# Editing a minibinder against a Streptomycetaceae carrier domain

The target is a carrier domain-containing protein from Streptomycetaceae, possibly just one domain of it. Its sequence: MTLHPMVPEWLGPAEWDEAEDATGVTAPTPAELAAADPAARAALVEEYLRHEVAGILRTDPERVDPASPLTVVGIGSRTGVELQRRVHGAIGVELDLRTVLGAASITGLAAHTAESVAGVITASAARG

The starting binder, an 83-residue helical miniprotein: PSAAELTAIIRRNISITRSLVKALAADKGLPKKERRRKELDLRADLLEIAYYIEMKEEDTGASTKEDVKDWSELVAEFRKVVQ

Predicted complex (target, then binder):
């Protein structure tokens, strides 16, 4: 799940992670994600993504319909790249922009993201 | 979209983004936080263009060689501007 090969590494999210989360959204911890079964993990990630999207769009999470396409909710290319960057900084998953902009729903994106999180949890455990 | 439609989108977005990169380069007095925000916005614009170039290549099979060249030159210009 990396950027297209034509994109140089310095444009990747690792070089653009900010020290602070401007929205104040709290991501699930590695421990919470590791303890969750697949369905619970997807639900944790869905709630997290819903709040990140709300923060990016400057609206209440209750107004972000997780069943609507992200583009209908208001995510475009600029805000999609911002979501990609925030998710990478918070839980270590690098979401492909085509996946974000093409997602039929936050629910679907959360399921995809949760599948990717298993690799991040395993790599984190091996390092730590 | 067709190869022709994607080419038009790519060219328009490169033109607009190039103008914004040049404007950022010229704005010497911009506060650091506001400058960083514009840099993040321009990064997003560049990645969106890359997304359309990928779509043109993968979905239509048309050559993207000229698009990639133009995009890469813009990326190099942006890199010179990023603090």
């Amino acid at each position: 799940m990396t950027l297209h090969p034509m994109v140089p590494e310095w444009l990747g999210p690792a070089e653009w992670d900010e020290a602070e989360d401007a929205t104040g959204v709290t991501a699930p911890t590695p421990a919470e994600l590791a303890a969750a079964d697949p369905a619970a993990r997807a639900a944790l990630v869905e709630e997290y993504l819903r709040h990140e999207v709300a923060g990016i769009l400057r609206t209440d999470p209750e107004r972000v319909d997780p069943a609507s396409p992200l583009t209908v909710v208001g995510i475009g290319s600029r805000t999609g790249v911002e979501l990609q960057r925030r998710v990478h900084g918070a839980i270590g998953v690098e979401l492909d922009l085509r996946t974000v902009l093409g997602a039929a729903s936050i629910t679907g994106l959360a399921a995809h993201t949760a599948e990717s999180v298993a690799g991040v949890i395993t790599a984190s455990a091996a390092r730590g | 979209p067709s190869a022709a439609e994607l080419t038009a989108i790519i060219r328009r977005n490169i033109s607009i983004t190039r103008s914004l990169v040049k404007a950022l380069a010229a704005d010497k007095g911009l506060p650091k936080k506001e400058r960083r925000r514009k840099e993040l916005d321009l990064r997003a614009d560049l990645l969106e263009i890359a997304y359309y170039i990928e779509m043109k290549e993968e979905d239509t099979g048309a050559s993207t060689k000229e698009d990639v060249k133009d995009w890469s030159e813009l990326v190099a210009e942006f890199r010179k501007v990023v603090q």

The site on the target combines an N-terminal stretch, including Met6, Trp10, Leu11 and Trp16, with helical residues such as Arg78, Val81, Leu97 and Arg98. Nothing here is measured: all structures and effects on binding are model predictions. Each trial edits the running best and is compared with it.

## Trial 1: E54F, F78M, R79L

Binder Glu54 touches target His4, while Phe78 and Arg79 share the target's Trp10, with Phe78 also reaching Leu11 and Trp16. Predicted affinity is far lower, and no reliable pose emerges. Losing the Phe78 ring may loosen that hydrophobic cluster.

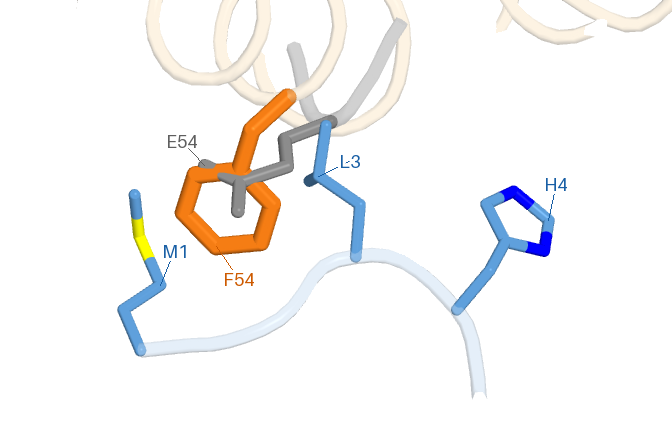
E54F near target Met1, Leu3 and His4, with the old side chain gray, the new one orange and target residues blue. These views use one predicted model apiece and draw its polar contacts as dashes; the text goes by what most predictions agree on, which may be fewer bonds.

## Trial 2: E39L, E48V, R79H

Binder Glu39 lies against target Trp16, Glu48 hydrogen-bonds to target Ser77, and Arg79 touches target Trp10. The calculation favors this variant, making it the running best. All three keep their partners, minus the hydrogen bond, and binder Arg36 gains salt bridges to target Glu20 and Asp21. Uncharged side chains probably cost less to bury here, though no single edit can be credited.

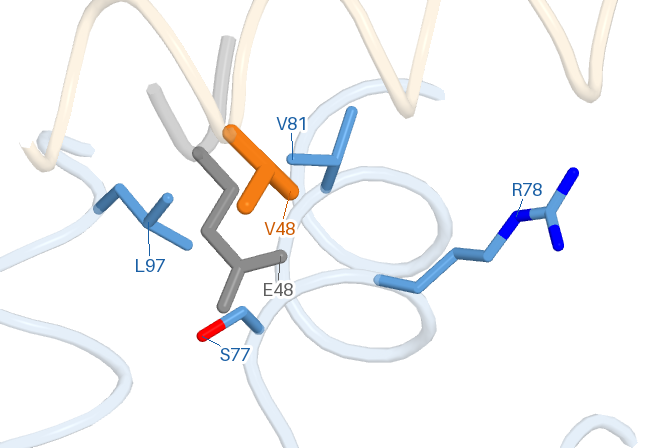
E48V with target Ser77, Arg78, Val81 and Leu97.

## Trial 3: L39F, L47Q, Y51F

The binder's Leu39 meets target Trp16, its Leu47 meets Val81, and its Tyr51 meets Leu97, Arg98 and Leu101. The variant scores far below the running best and cannot be placed confidently. Polar glutamine in a greasy contact is one suspect.

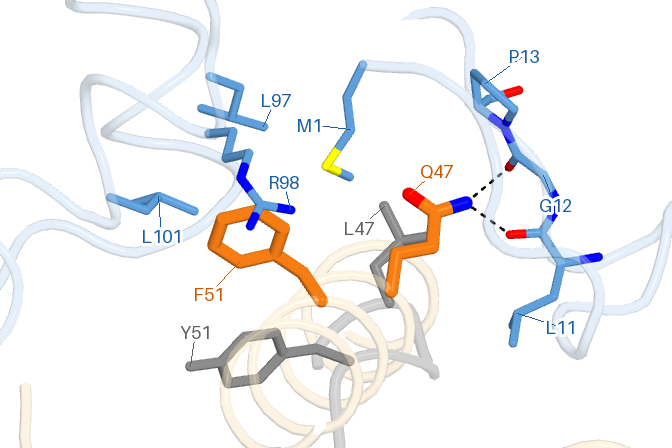
L47Q and Y51F with target Leu11, Leu97, Arg98 and Leu101.

## Trial 4: D41L, V68A, V75N

Binder Asp41 forms a salt bridge with target Arg78. Val68 touches target Met6, and Val75 touches target Pro8, Trp10 and Leu11. The calculation strongly disfavors the set, leaving the pose uncertain. Removing a charge pair while weakening nonpolar packing could explain it.

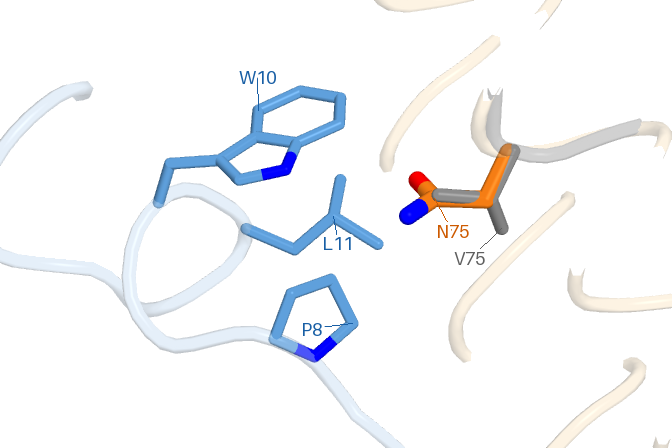
V75N overlaid on the earlier pose, with target Pro8, Trp10 and Leu11.

## Trial 5: K32R, D41S, F78K

Binder Lys32 grazes target Glu20, Asp41 pairs with target Arg78, and Phe78 nests among target Trp10, Leu11 and Trp16. Predicted affinity is much lower, with no dependable pose. Serine cannot make the salt bridge, and lysine likely suits the hydrophobic cluster poorly.

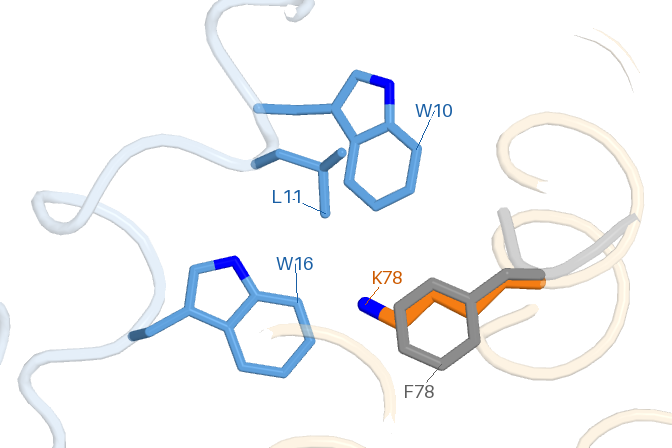
F78K overlaid on the earlier pose, with target Trp10, Leu11 and Trp16.

## Trial 6: L40F, E54Y, M55L

Binder Leu40 contacts the target's Trp16, Asp21 and Arg85. Glu54 touches target His4 near like-charged Asp96, and Met55 touches target Arg98. This combination scores far below the running best. Phe40 trades Asp21 for Ala19 and Tyr54 keeps His4, but Leu55 loses Arg98. Salt bridges from binder Arg36 to target Glu20 and binder Glu58 to target Arg98 also vanish, which may contribute.

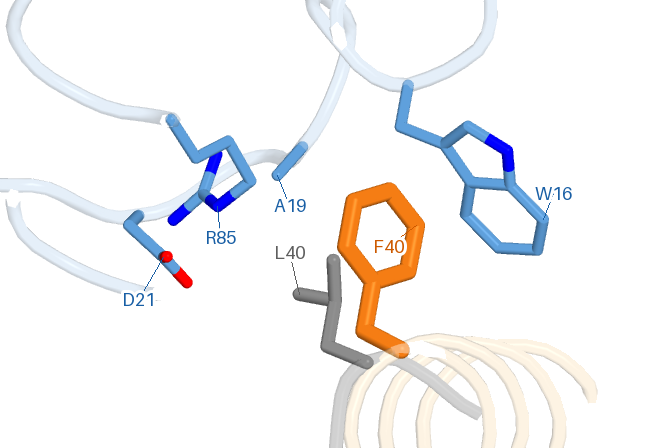
L40F with target Trp16, Ala19, Asp21 and Arg85.

## Trial 7: A44V, Y52H

Binder Ala44 sits against target Arg78 and Val81, while Tyr52 only brushes target Ser77. Predicted affinity is lower. Both positions keep their partners, but contacts shift elsewhere: binder Arg36 loses target Glu20, and binder Leu40 loses target Arg85. Branched valine may nudge the helix out of place.

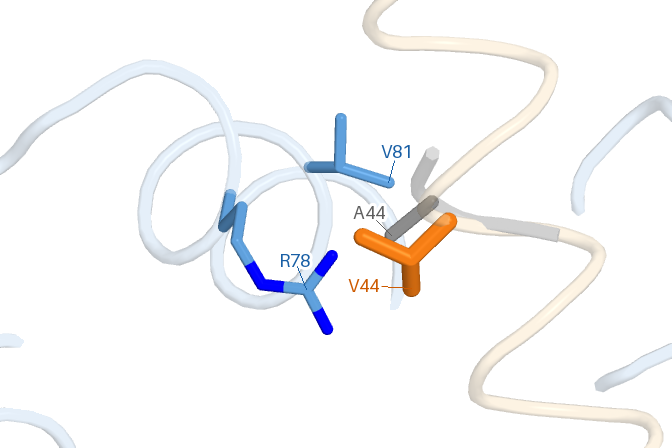
A44V with target Arg78 and Val81.

## Trial 8: L47F, E54V, D59E

Binder Leu47 touches target Val81, Glu54 touches target His4, and Asp59 pairs with target Arg98. The calculation heavily disfavors these edits. Phe47 adds the target's Leu3, Val7 and Leu11, and Val54 keeps His4, but Glu59 and binder Met55 lose Arg98. The extra packing may not repay that loss.

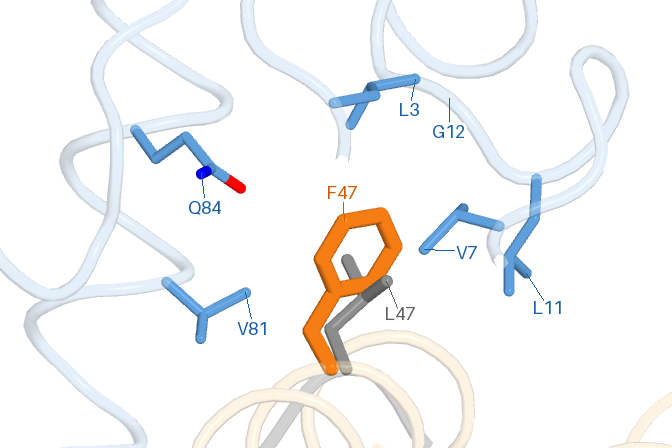
L47F with target Leu3, Val7, Leu11 and Val81.

## Trial 9: R36I, L47F

Binder Arg36 rests on target Trp16 and pairs with target Glu20 and Asp21, while Leu47 contacts target Val81. Predicted affinity is far lower, and the pose becomes unreliable. Isoleucine cannot complement the acidic patch, though Phe47 may share the blame.

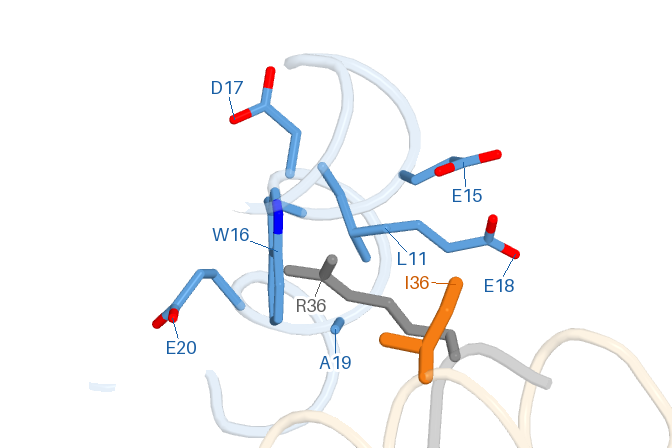
R36I with target Trp16, Glu18 and Glu20.

## Trial 10: A44I, L47F, E54P

The binder's Ala44 and Leu47 share target Val81, Ala44 also meets target Arg78, and Glu54 touches target His4. The result scores far below the running best, without a trustworthy pose. Two larger side chains may crowd Val81, and proline tends to disrupt helices.

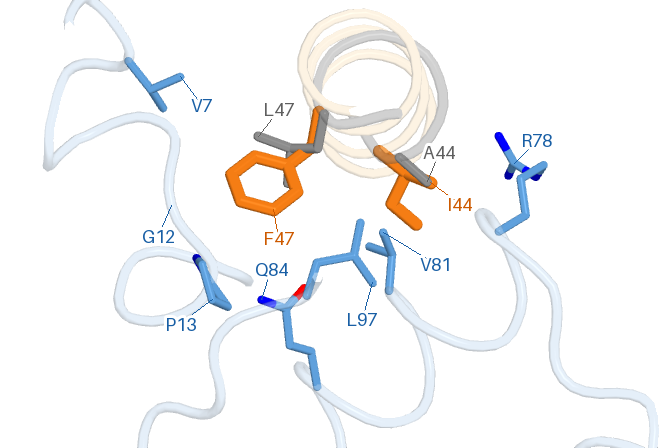
L47F and A44I with target Val7, Arg78, Val81 and Leu97.

## Trial 11: L42D, W71I, F78Y

Binder Leu42 has no lasting target contact. Trp71 spans the target's Met6, Val7, Pro8 and Leu11, and Phe78 meets its Trp10, Leu11 and Trp16. The calculation strongly disfavors the trio and finds no convincing placement. Isoleucine probably cannot cover the surface that tryptophan does.

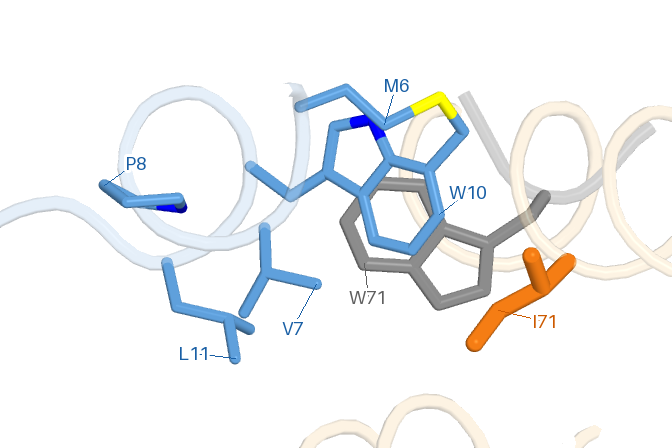
W71I with target Met6, Val7, Pro8 and Leu11.

## Trial 12: L40N, A44Y, F78R

Binder Leu40 and Phe78 both touch target Trp16, among other neighbors, while Ala44 faces target Arg78 and Val81. Predicted affinity is much lower, and the binding mode is unresolved. Polar groups around Trp16 and a bulky ring replacing alanine are both plausible causes.

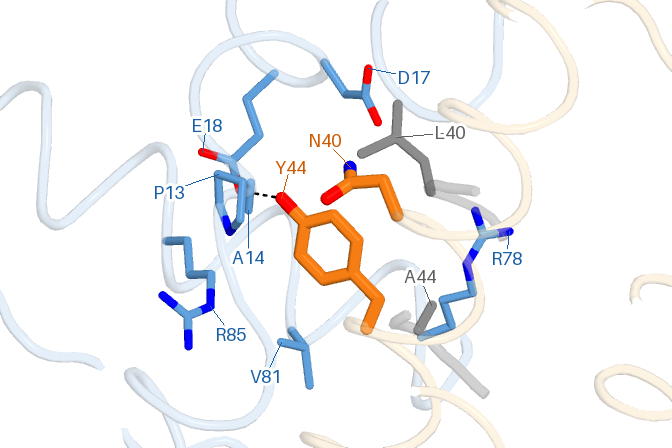
A44Y and L40N with target Glu18, Arg78, Val81 and Arg85.

## Trial 13: L20E

Leu20, on the binder's first helix, makes no consistent target contact. Predicted affinity is essentially unchanged, so the running best stays. The glutamate finds no partner either, which likely explains the tie, although binder Met55 slips off target Arg98.

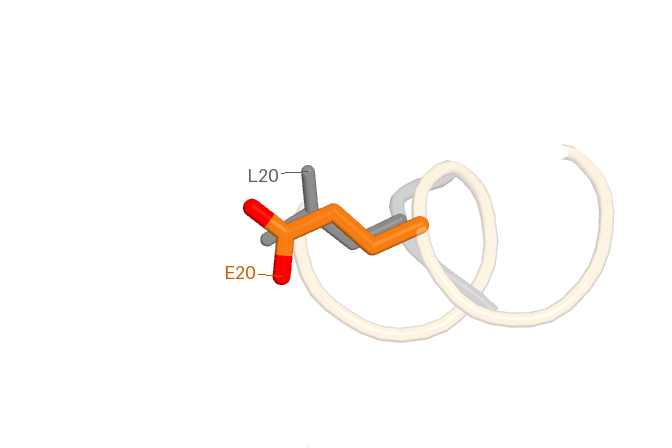
L20E, with no target residue close enough to draw.

## Trial 14: A44Q, L47G, Y51E

Binder Ala44, Leu47 and Tyr51 line one helix face, covering the target's Arg78, Val81, Leu97, Arg98 and Leu101. The variant scores far below the running best, with no credible pose. These edits probably strip too much nonpolar surface, and glycine also weakens helices.

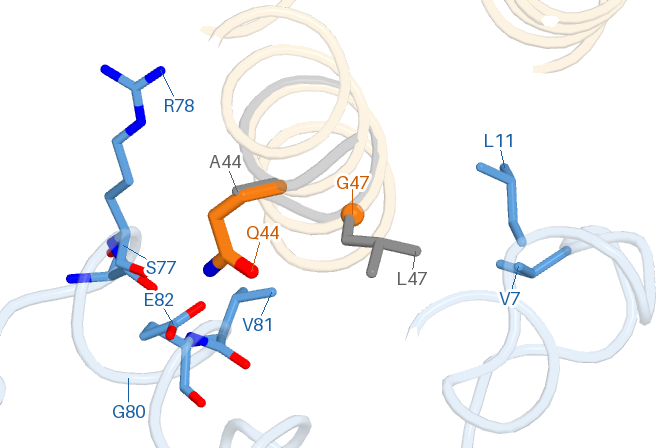
A44Q and L47G overlaid on the earlier pose, with target Leu11, Arg78 and Val81.

## Trial 15: R37Y, L47R, D59T

Binder Arg37 sits near like-charged target Arg85, Leu47 touches target Val81, and Asp59 pairs with target Arg98. The calculation disfavors this by a wide margin, and docking is uncertain. Any relief of repulsion is perhaps outweighed by burying arginine and removing a salt bridge.

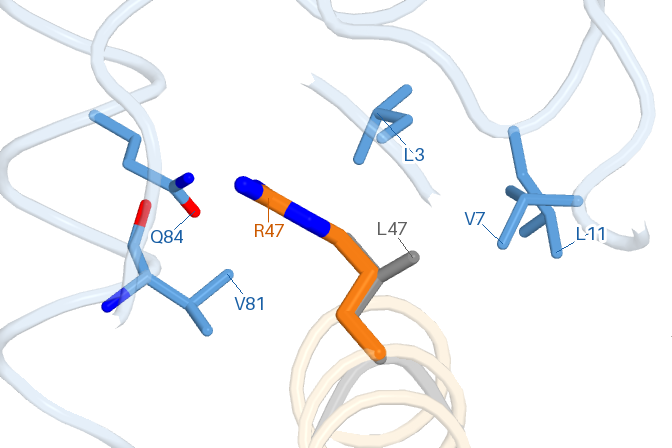
L47R overlaid on the earlier pose, with target Val7, Leu11 and Val81.

## Trial 16: R43H, E57G

Binder Arg43 hydrogen-bonds to the backbone of target Leu11 and lies against Leu11 and Trp16. Binder Glu57 hydrogen-bonds to target His4. Predicted affinity is far lower. His43 now touches target Pro5 and Trp16 and bonds to target Arg85, Gly57 has no steady partner, and binder Ile53 and Trp71 lose target Met6. Without the original hydrogen bonds, the target's N-terminal stretch seems to shift.

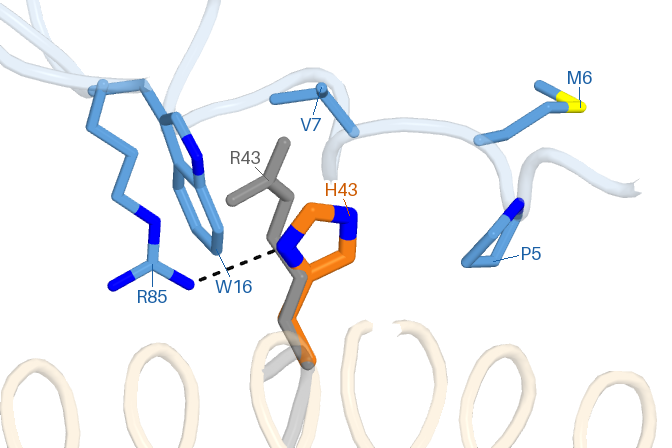
R43H, with the old binder overlaid on the new pose, near target Pro5, Trp16 and Arg85.

## Trial 17: Y51I, E54S

Binder Tyr51 contacts the target's Leu97, Arg98 and Leu101, while Glu54 touches target His4 near Asp96. The pair scores above the running best and replaces it. Ile51 keeps Leu97, Ser54 keeps His4, and binder Leu47 moves from target Val81 to Leu3. Binder Arg36 gives up target Glu20 and bonds to the backbone of target Trp16. Less repulsion from Asp96 may help, but other uncharged replacements at 54 appear only in disfavored sets, so compact side chains may matter too.

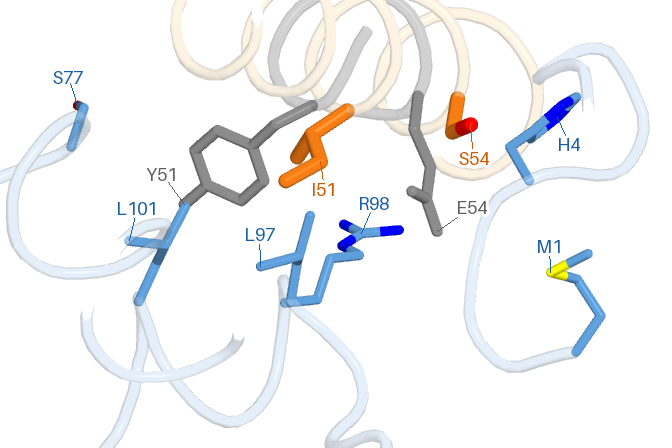
Y51I and E54S with target His4, Leu97, Arg98 and Leu101.

## Trial 18: R43F

Binder Arg43 still bonds to the backbone of target Leu11 and rests against Leu11 and Trp16. With this edit alone, predicted affinity is far lower and no reliable pose remains. Phenylalanine cannot donate that hydrogen bond, which suggests that arginine's long polar reach matters, as with the shorter histidine.

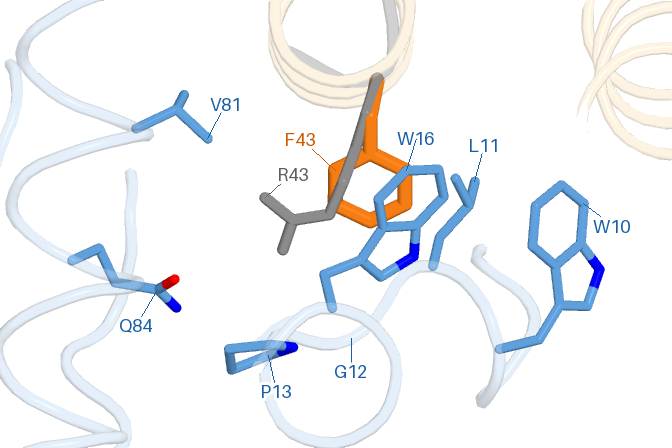
R43F overlaid on the earlier pose, with target Leu11, Trp16 and Val81.

## Trial 19: L20E

In the current running best, binder Leu20 just grazes target Arg78. The calculation favors the edit, and it is carried forward. Binder Glu20 forms a salt bridge with Arg78. The same edit was neutral in trial 13, so the intervening changes probably bring the two within reach.

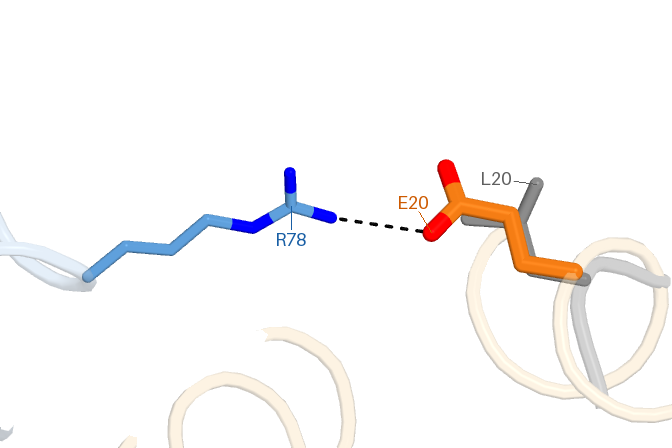
L20E with target Arg78.

## What this target wants from a binder

The best design carries L20E, E39L, E48V, Y51I, E54S and R79H. It scores far above the start, with a confidently predicted interface. Its sequence: PSAAELTAIIRRNISITRSEVKALAADKGLPKKERRRKLLDLRADLLVIAIYISMKEEDTGASTKEDVKDWSELVAEFHKVVQ

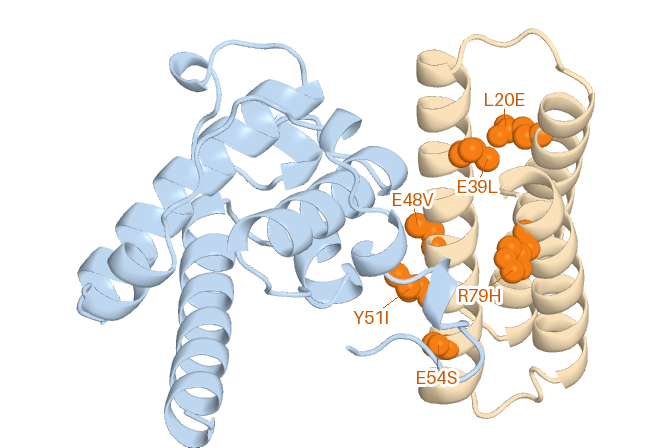
The final complex, with the target pale blue, the binder pale orange and side chains that differ from the start as orange spheres.

The predictions favor a nonpolar center. Binder Trp71, Val75 and Phe78 cover the target's stretch from Met6 to Trp16, and binder Leu39 and Leu40 add to the packing around Trp16. Along the binder's second helix, they favor a small Ala44 against target Val81, followed by aliphatic Leu47, Val48 and Ile51 facing target Leu11, Ser77 and Leu97. A small, neutral residue suits binder position 54.

Around that center, they favor matched polar groups. Binder Arg43 bonds to the backbone of target Leu11, and binder Arg36 pairs with target Glu18 and Asp21. The binder's Glu20, Asp41 and Asp45 surround target Arg78, while its Glu57 meets target His4 and its Glu58 meets target Arg98.

The calculation disfavors replacing binder Arg43, as well as variants that enlarge Ala44, alter Leu47 or Phe78, or remove the charges at 36 and 41. Only the Arg43 warning rests on an isolated edit, and the others come from combined changes.